# A minibinder interface on the repressor NrdR

A phenylalanine in a helix near the C-terminus of NrdR stands out at this site: in the starting design, the binder's helix and sheet both gathered around it. Nothing here was measured, and every structure and outcome came from prediction.

The target, transcriptional repressor NrdR: MRCPYCSSEDSQVKDSRPAEDGNAIRRRRICPDCGGRFTTFERVQLRELMIIKKTGRKVPFDRDKLLRSFEIALRKRPVDRDRIERAVSGIVRRLESSGETEIPSEEIGLQVLEALKSLDDVAFVRYASVYRDFSHAEDFEKVIAEISAKIARDPSE

The starting 91-residue minibinder: MNKEEKVEEVIEILKEKFKKFGEPYVYDDDGMIILEYEIPKFKGKGRYLESYNQEFKDEDDDDDDNIYLIGVTLEVENGKLKLYINVFEEF

Computed backbone of the complex, before any changes:
Amino acid sequence: MRCPYCSSEDSQVKDSRPAEDGNAIRRRRICPDCGGRFTTFERVQLRELMIIKKTGRKVPFDRDKLLRSFEIALRKRPVDRDRIERAVSGIVRRLESSGETEIPSEEIGLQVLEALKSLDDVAFVRYASVYRDFSHAEDFEKVIAEISAKIARDPSE
Amino acid sequence: MNKEEKVEEVIEILKEKFKKFGEPYVYDDDGMIILEYEIPKFKGKGRYLESYNQEFKDEDDDDDDNIYLIGVTLEVENGKLKLYINVFEEF
């Protein structure tokens, strides 16, 4: 490891310990040329996940896009940022542990939907609205008729 | 058509479909577009899962692979009908 102080490439590890709840290795290093001391962290870099779009194109998985989807669905909902981050991390771990390097876009959407189901019922409904194949006119006509009929039945008010 | 223009198109479609309830109050609540109608004689409440599922590309987005999805949900409570427009990114 190159020393950040004098650029010597001979820096040595003096101590290695688990860090970040076992998800990283913290290494204390010393440079023999300048005596400088510094710390490095070693983390697993898992395989890059590729997303297969509906078009068949492949793009890298984007964790920030996943987080934004949760944030949009959960607008004005009483769900802590920590719960959202854990849901995102849980999905990422599940995708990485599947053994697949290429994931269909639709599968990620379904996993978001399942996570929202346990987080908040309103957010679940918001997200589910983009996965249903409805005709525009027919989807609303029944609801409009139901509301209108209930209003008409109580004209004395 | 960019994202904002697409949302405006959906607003106009929803206004026409829900015309019998009058003119809505249209506002942005933390990035969520809401059409709110007063229906004071309606005493019940309910949440409806209805979809205006459209896929589109935002012409102002530099990433040609980004597809956006519009969803619409409805809520009736306290003499109000609210239509929520949400825009999500497809993965």

Each mutant combined replacements in the binder and was compared with the reference, the best design up to that point.

## The sheet and the C-terminal tail

Arg47→Val + Thr73→Ser + Leu81→Ile outperformed the starting design in silico and became the reference. Position 47, on the third strand, exchanged a salt bridge with target Asp121 for nonpolar contact with target Val125, from which Ser73 withdrew. Ile81 still met target Ile147. Valine plausibly suited this hydrophobic surface, although its contribution was not isolated.

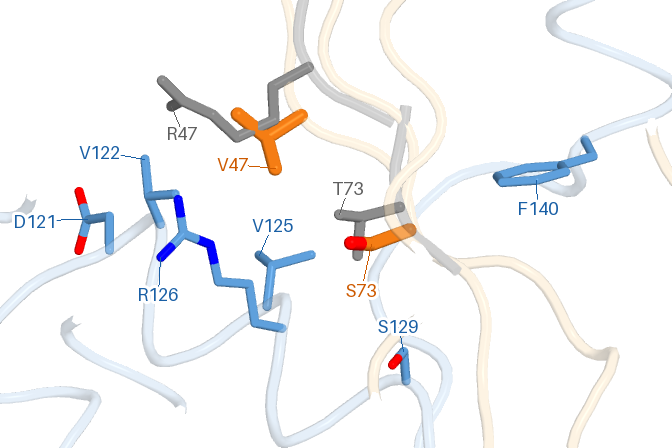
Arg47→Val and Thr73→Ser near target Asp121 and Val125, with old side chains gray, new ones orange and target residues blue. The close-ups each come from a single predicted structure, whose polar contacts are dashed; the description keeps to bonds found in a majority of the models.

With Phe18→His + Glu89→Ile + Phe91→His, the modelled interface deteriorated sharply, and the binder could not be placed reliably. Phe18 had covered target Phe140 and Ile144, Glu89 had paired with target Arg68, and the terminal Phe91 had occupied a pocket lined by target Leu66, Ile108 and Val112. Polar histidine probably suited these hydrophobic sites poorly.

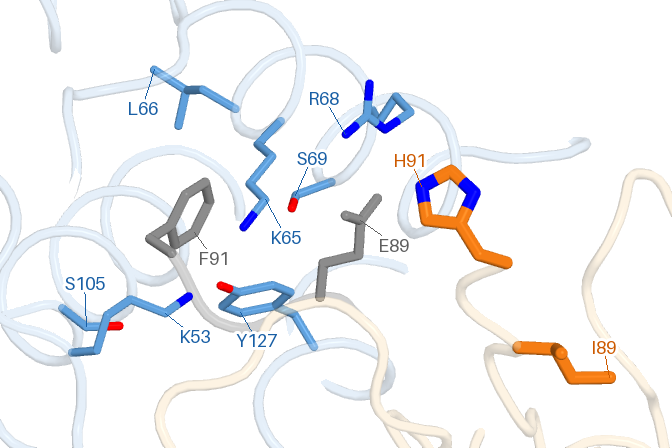
Phe91→His and Glu89→Ile, laid onto the reference pose, near target Lys65, Leu66 and Arg68.

Leu69→Phe + Ile70→Leu + Phe88→Ile was computed to be unfavorable. Phe88, on the last strand, had reached target Ser69, Ile72, Ala73, Arg126, Tyr127 and Val130; isoleucine retained only Tyr127 and Val130. Phe69's added contact with target Lys54 apparently could not compensate.

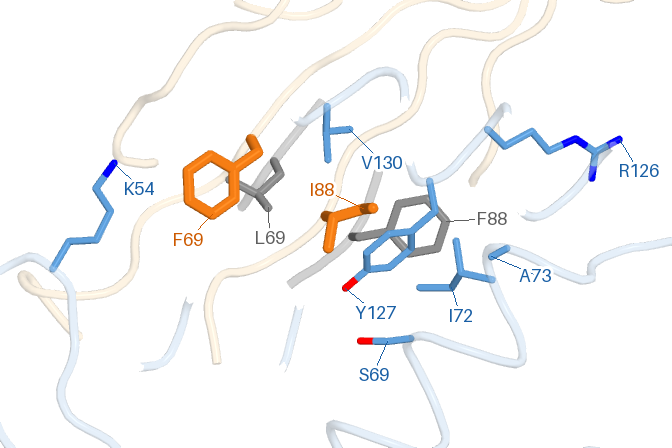
Phe88→Ile and Leu69→Phe near target Ile72, Tyr127 and Val130.

## The third strand and its neighbors

Leu49→Val + Val72→Leu + Ser73→Ala underperformed in silico. Val49 kept target Val125 and Phe134 but lost Ala128 and Ser129, while binder Asn53 left target Val130. Leu72 gained a backbone hydrogen bond to target Ser129 and Ala73 met target Val125, so the contacts gave a mixed picture.

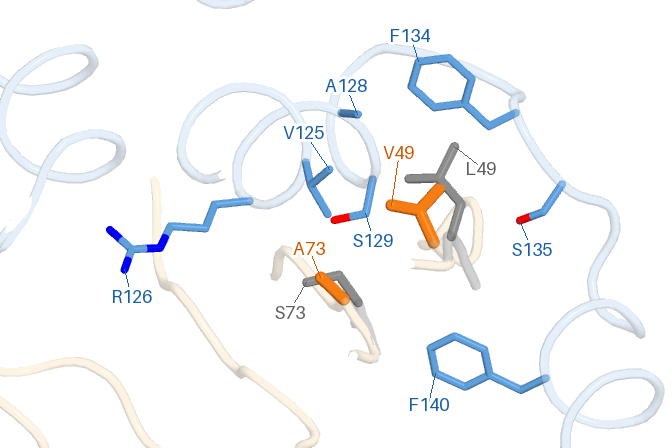
Leu49→Val and Ser73→Ala near target Val125, Ser129 and Phe134.

Leu49→Ala + Ser51→Pro + Ile70→Leu improved the modelled interface and was carried forward as the reference. Ala49 touched only target Ser129 and Phe134, Pro51 grazed target Ala137 and Glu138, and Leu70 remained marginal. Added contact did not explain the gain; a small side chain followed by a proline-stiffened loop may have fitted better.

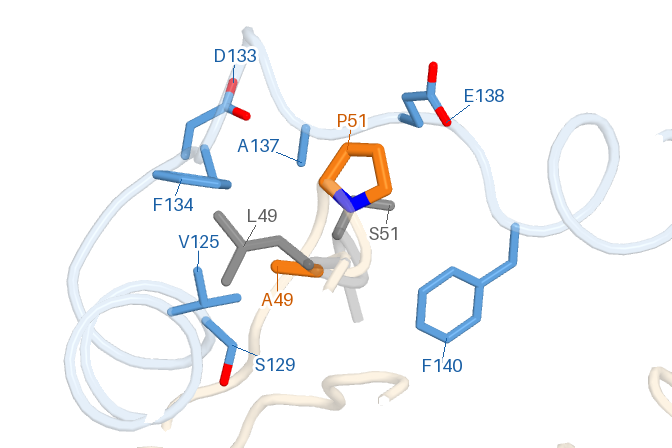
Leu49→Ala and Ser51→Pro near target Ser129, Phe134 and Ala137.

Ala49→Met + Gly71→Glu + Phe91→Trp was computed to be strongly unfavorable, and the binder shifted on the target. Met49 moved toward target Phe140 and Val143, Glu71 put a charge near target Ser129, and Trp91 hydrogen-bonded to target Ser69 but lost Val112. All were enlargements, suggesting crowding.

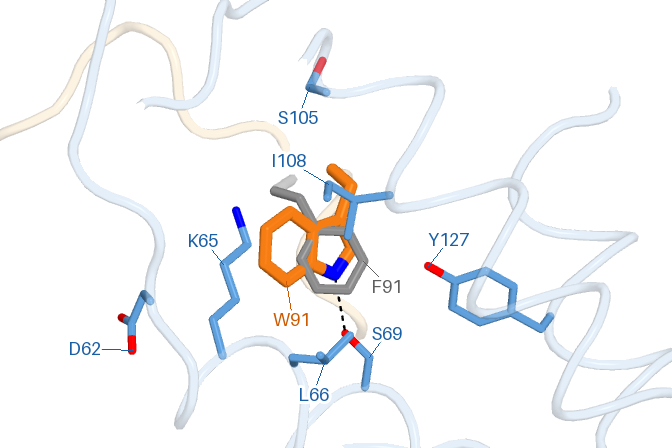
Phe91→Trp near target Leu66, Ser69 and Ile108.

Asn66→Leu + Leu70→Ile + Val72→Glu left the modelled interface essentially unchanged, and the reference stood. Positions 66 and 70 had little contact before or after, and Glu72, despite its charge, lay against target Phe140 as valine had.

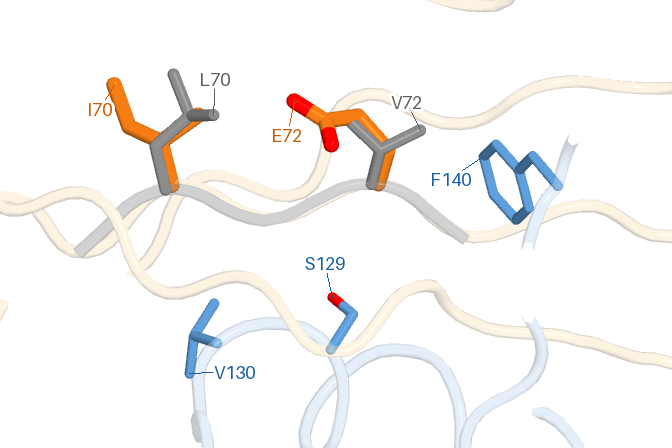
Val72→Glu and Leu70→Ile near target Ser129, Val130 and Phe140.

Pro51→Arg + Gly71→Ile + Glu89→Ile underperformed severely in silico, yielding no trustworthy binding mode. Glu89's salt bridges to target Lys65 and Arg68 were no longer possible. Gly71 had sat near target Ser129 and Val130, where a large side chain may have lacked room.

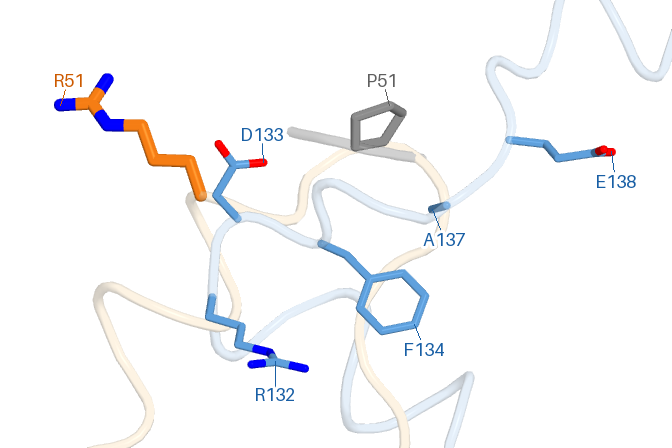
Pro51→Arg, laid onto the reference pose, near target Arg132, Ala137 and Glu138.

Asp28→Glu + Glu50→Leu + Lys57→Arg outperformed the reference in silico and replaced it. Leu50 kept the loop against target Phe140 and added a backbone hydrogen bond to target Ser135. Since Glu28 and Arg57 made little or no contact, the likeliest cause was leucine, which removed a charge beside an aromatic ring and an acidic stretch of the target.

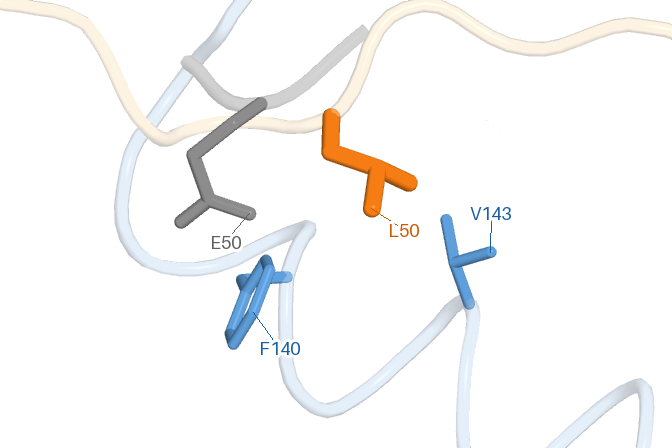
Glu50→Leu beside target Phe140 and Val143.

## The loops and the rim of the site

Phe42→Leu + Glu55→Thr + Leu74→Ala was computed to be neutral. In its loop, Leu42 kept target Lys150 and added Ile147 and Ile151, whereas Thr55 gave up a salt bridge to target Lys54. Position 74 stayed off the target. Gains and losses may have cancelled.

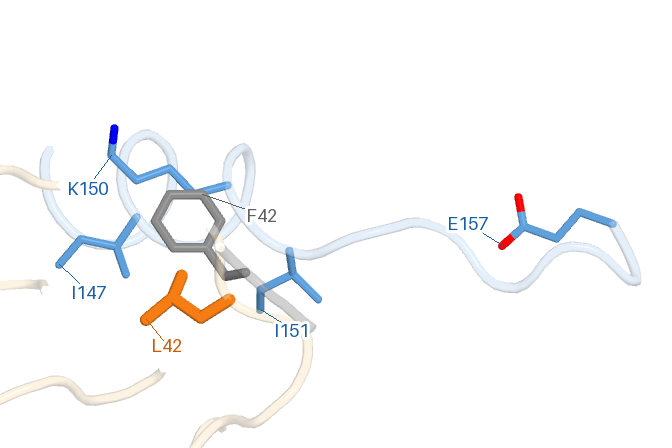
Phe42→Leu near target Ile147, Lys150 and Ile151.

Pro51→Asp + Asn53→Thr + Phe91→Ile performed on a par with the reference in silico. Asp51 traded contact with target Ala137 and Phe140 for a backbone hydrogen bond to target Glu138, and Thr53 kept target Val130. Ile91 filled less of the pocket but still met target Leu66 and Ile108, suggesting that an aromatic ring was dispensable in this combination.

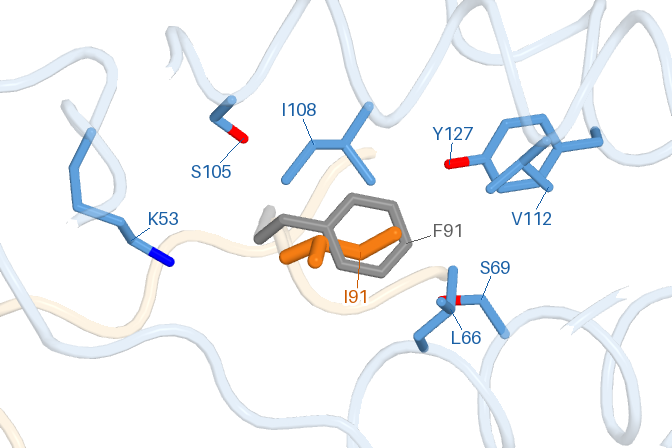
Phe91→Ile near target Leu66, Ile108 and Val112.

Phe42→Ile + Lys43→Asn + Glu89→Asn made no appreciable difference to the modelled interface. Position 42 moved from target Lys150 to Ile151, and Asn43 scarcely reached the target. Asn89 lost the salt bridge to target Lys65, which therefore appeared nonessential.

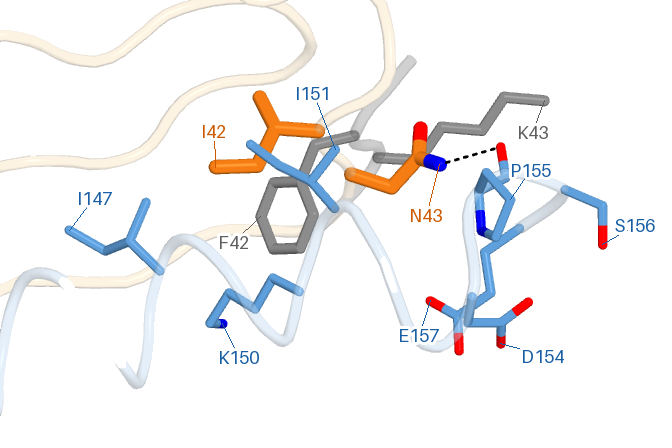
Phe42→Ile and Lys43→Asn near target Lys150 and Ile151.

For Phe21→Met + Lys41→Glu + Asp65→Thr, the computed effect was negligible. Met21, on the helix, kept target Ile147 and Ile151 but lost Ile144, and Glu41 approached the like-charged target Asp154. Thr65 lost its salt bridge to target Arg57, but binder Asp64 took over that role.

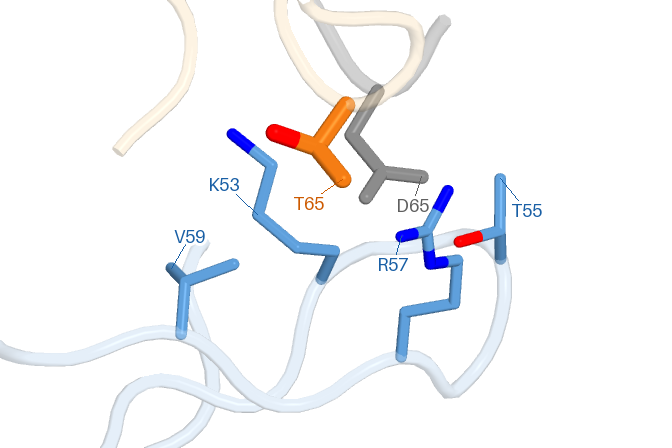
Asp65→Thr near target Lys53, Arg57 and Val59.

## The sheet face around target Arg126

Under Pro51→Val + Val72→Glu + Glu75→Asp, the modelled interface deteriorated markedly. Val51 lay along target Ala137 to Asp139, and Glu72 met target Phe140. The shorter Asp75 lost the salt bridge to target Arg126. Because Glu72 had been tolerated earlier, suspicion fell on this loss or on the altered loop.

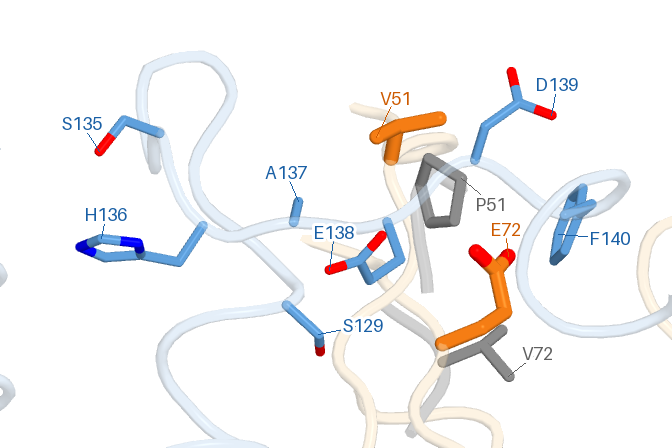
Pro51→Val and Val72→Glu near target Ala137, Glu138 and Phe140.

Tyr48→Asn + Asn86→Phe + Glu89→Gln fell far below the reference in silico. Position 48 remained marginal, and Gln89 touched target Lys65 without a salt bridge. Phe86 stayed against target Arg126 but could not donate asparagine's hydrogen bond to target Ser129, a plausible part of the penalty.

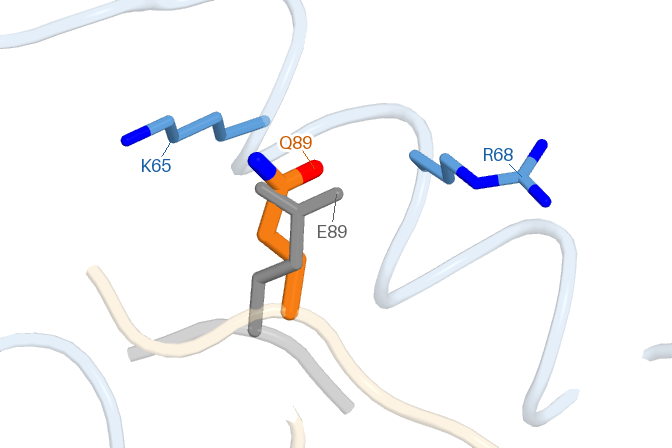
Glu89→Gln near target Lys65 and Arg68.

Leu14→Ala + Lys20→Leu + Val47→Ala matched the reference in silico. The helix positions 14 and 20 had little or no contact either way. Ala47 kept target Val125 and added Val122, consistent with a small nonpolar residue being sufficient there.

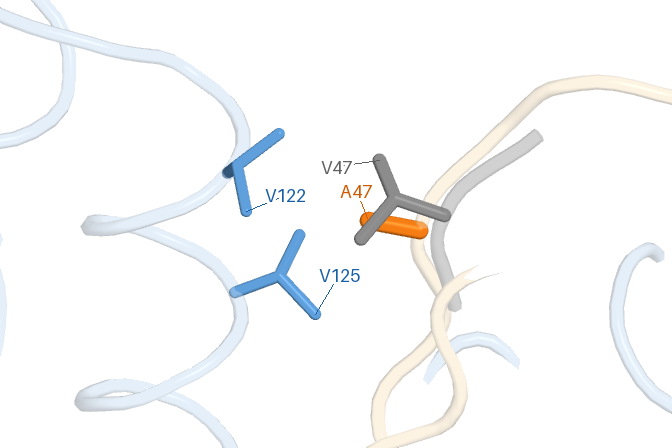
Val47→Ala beside target Val122 and Val125.

Ala49→Phe + Pro51→Ser + Glu89→Gln was computed to be unfavorable. Phe49 spread onto target Val125, His136 and Ala137, but Ser51 lost proline's nonpolar contacts and Gln89 its predecessor's salt bridge. The added bulk may have disturbed the loop.

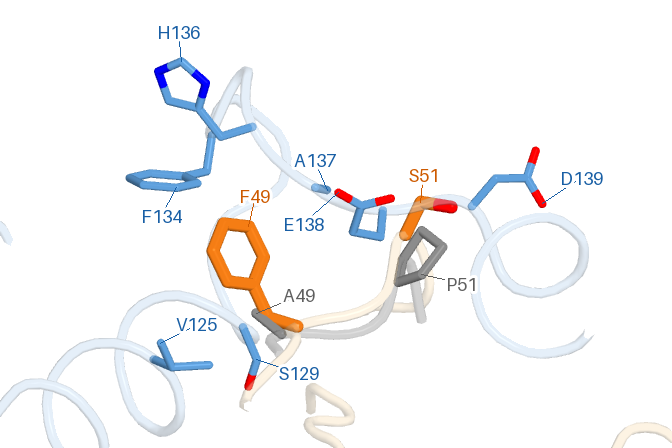
Ala49→Phe and Pro51→Ser near target Val125, His136 and Ala137.

With Leu74→Asn + Phe88→Val + Phe91→Met, the modelled interface deteriorated. Asn74 only brushed target Ile147, and Met91 lost target Gly109 and Val112. Val88, like isoleucine before it, retained only target Tyr127 and Val130, again suggesting that this position needed a larger side chain.

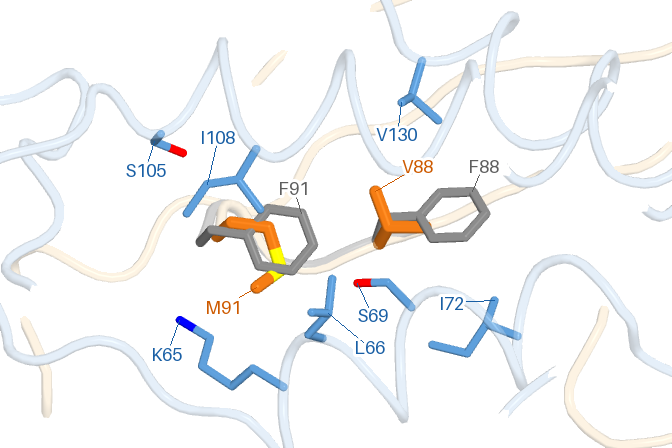
Phe91→Met and Phe88→Val near target Leu66, Ile72 and Val130.

## The interface as a whole

The best design was the reference established by Asp28→Glu + Glu50→Leu + Lys57→Arg, which also carried Arg47→Val + Thr73→Ser + Leu81→Ile and Leu49→Ala + Ser51→Pro + Ile70→Leu. It far outperformed the starting design in silico, with a confidently predicted interface.

Its sequence: MNKEEKVEEVIEILKEKFKKFGEPYVYEDDGMIILEYEIPKFKGKGVYALPYNQEFRDEDDDDDDNIYLLGVSLEVENGKIKLYINVFEEF

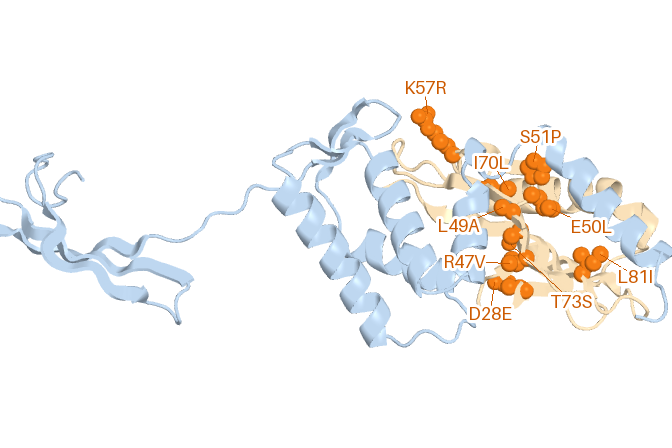
The final complex, with the target pale blue, the binder pale orange and side chains that differ from the start as orange spheres.

Because replacements came in groups, the preferences at single positions remained inferences. The predictions favored hydrophobic anchors: Phe88 across target Ile72, Tyr127 and Val130, and Phe91 in the pocket of target Leu66, Ile108 and Val112, where isoleucine was also tolerated. Phe18, Phe21 and Ile81 covered the target helix bearing Phe140, Ile144 and Ile147.

Along target Val125 to Phe140, they favored a small nonpolar residue at binder position 47, alanine at 49, leucine at 50 and proline at 51, with glycine retained at 71. Among polar contacts, Glu75 with target Arg126 and Asn86 with target Ser129 appeared worth keeping, whereas the salt bridges of Glu55, Asp65 and Glu89 could each be lost in a neutral mutant.

The changes to avoid, on these predictions, were shrinking Phe88, enlarging Ala49 or Gly71, and placing histidine or tryptophan at position 91.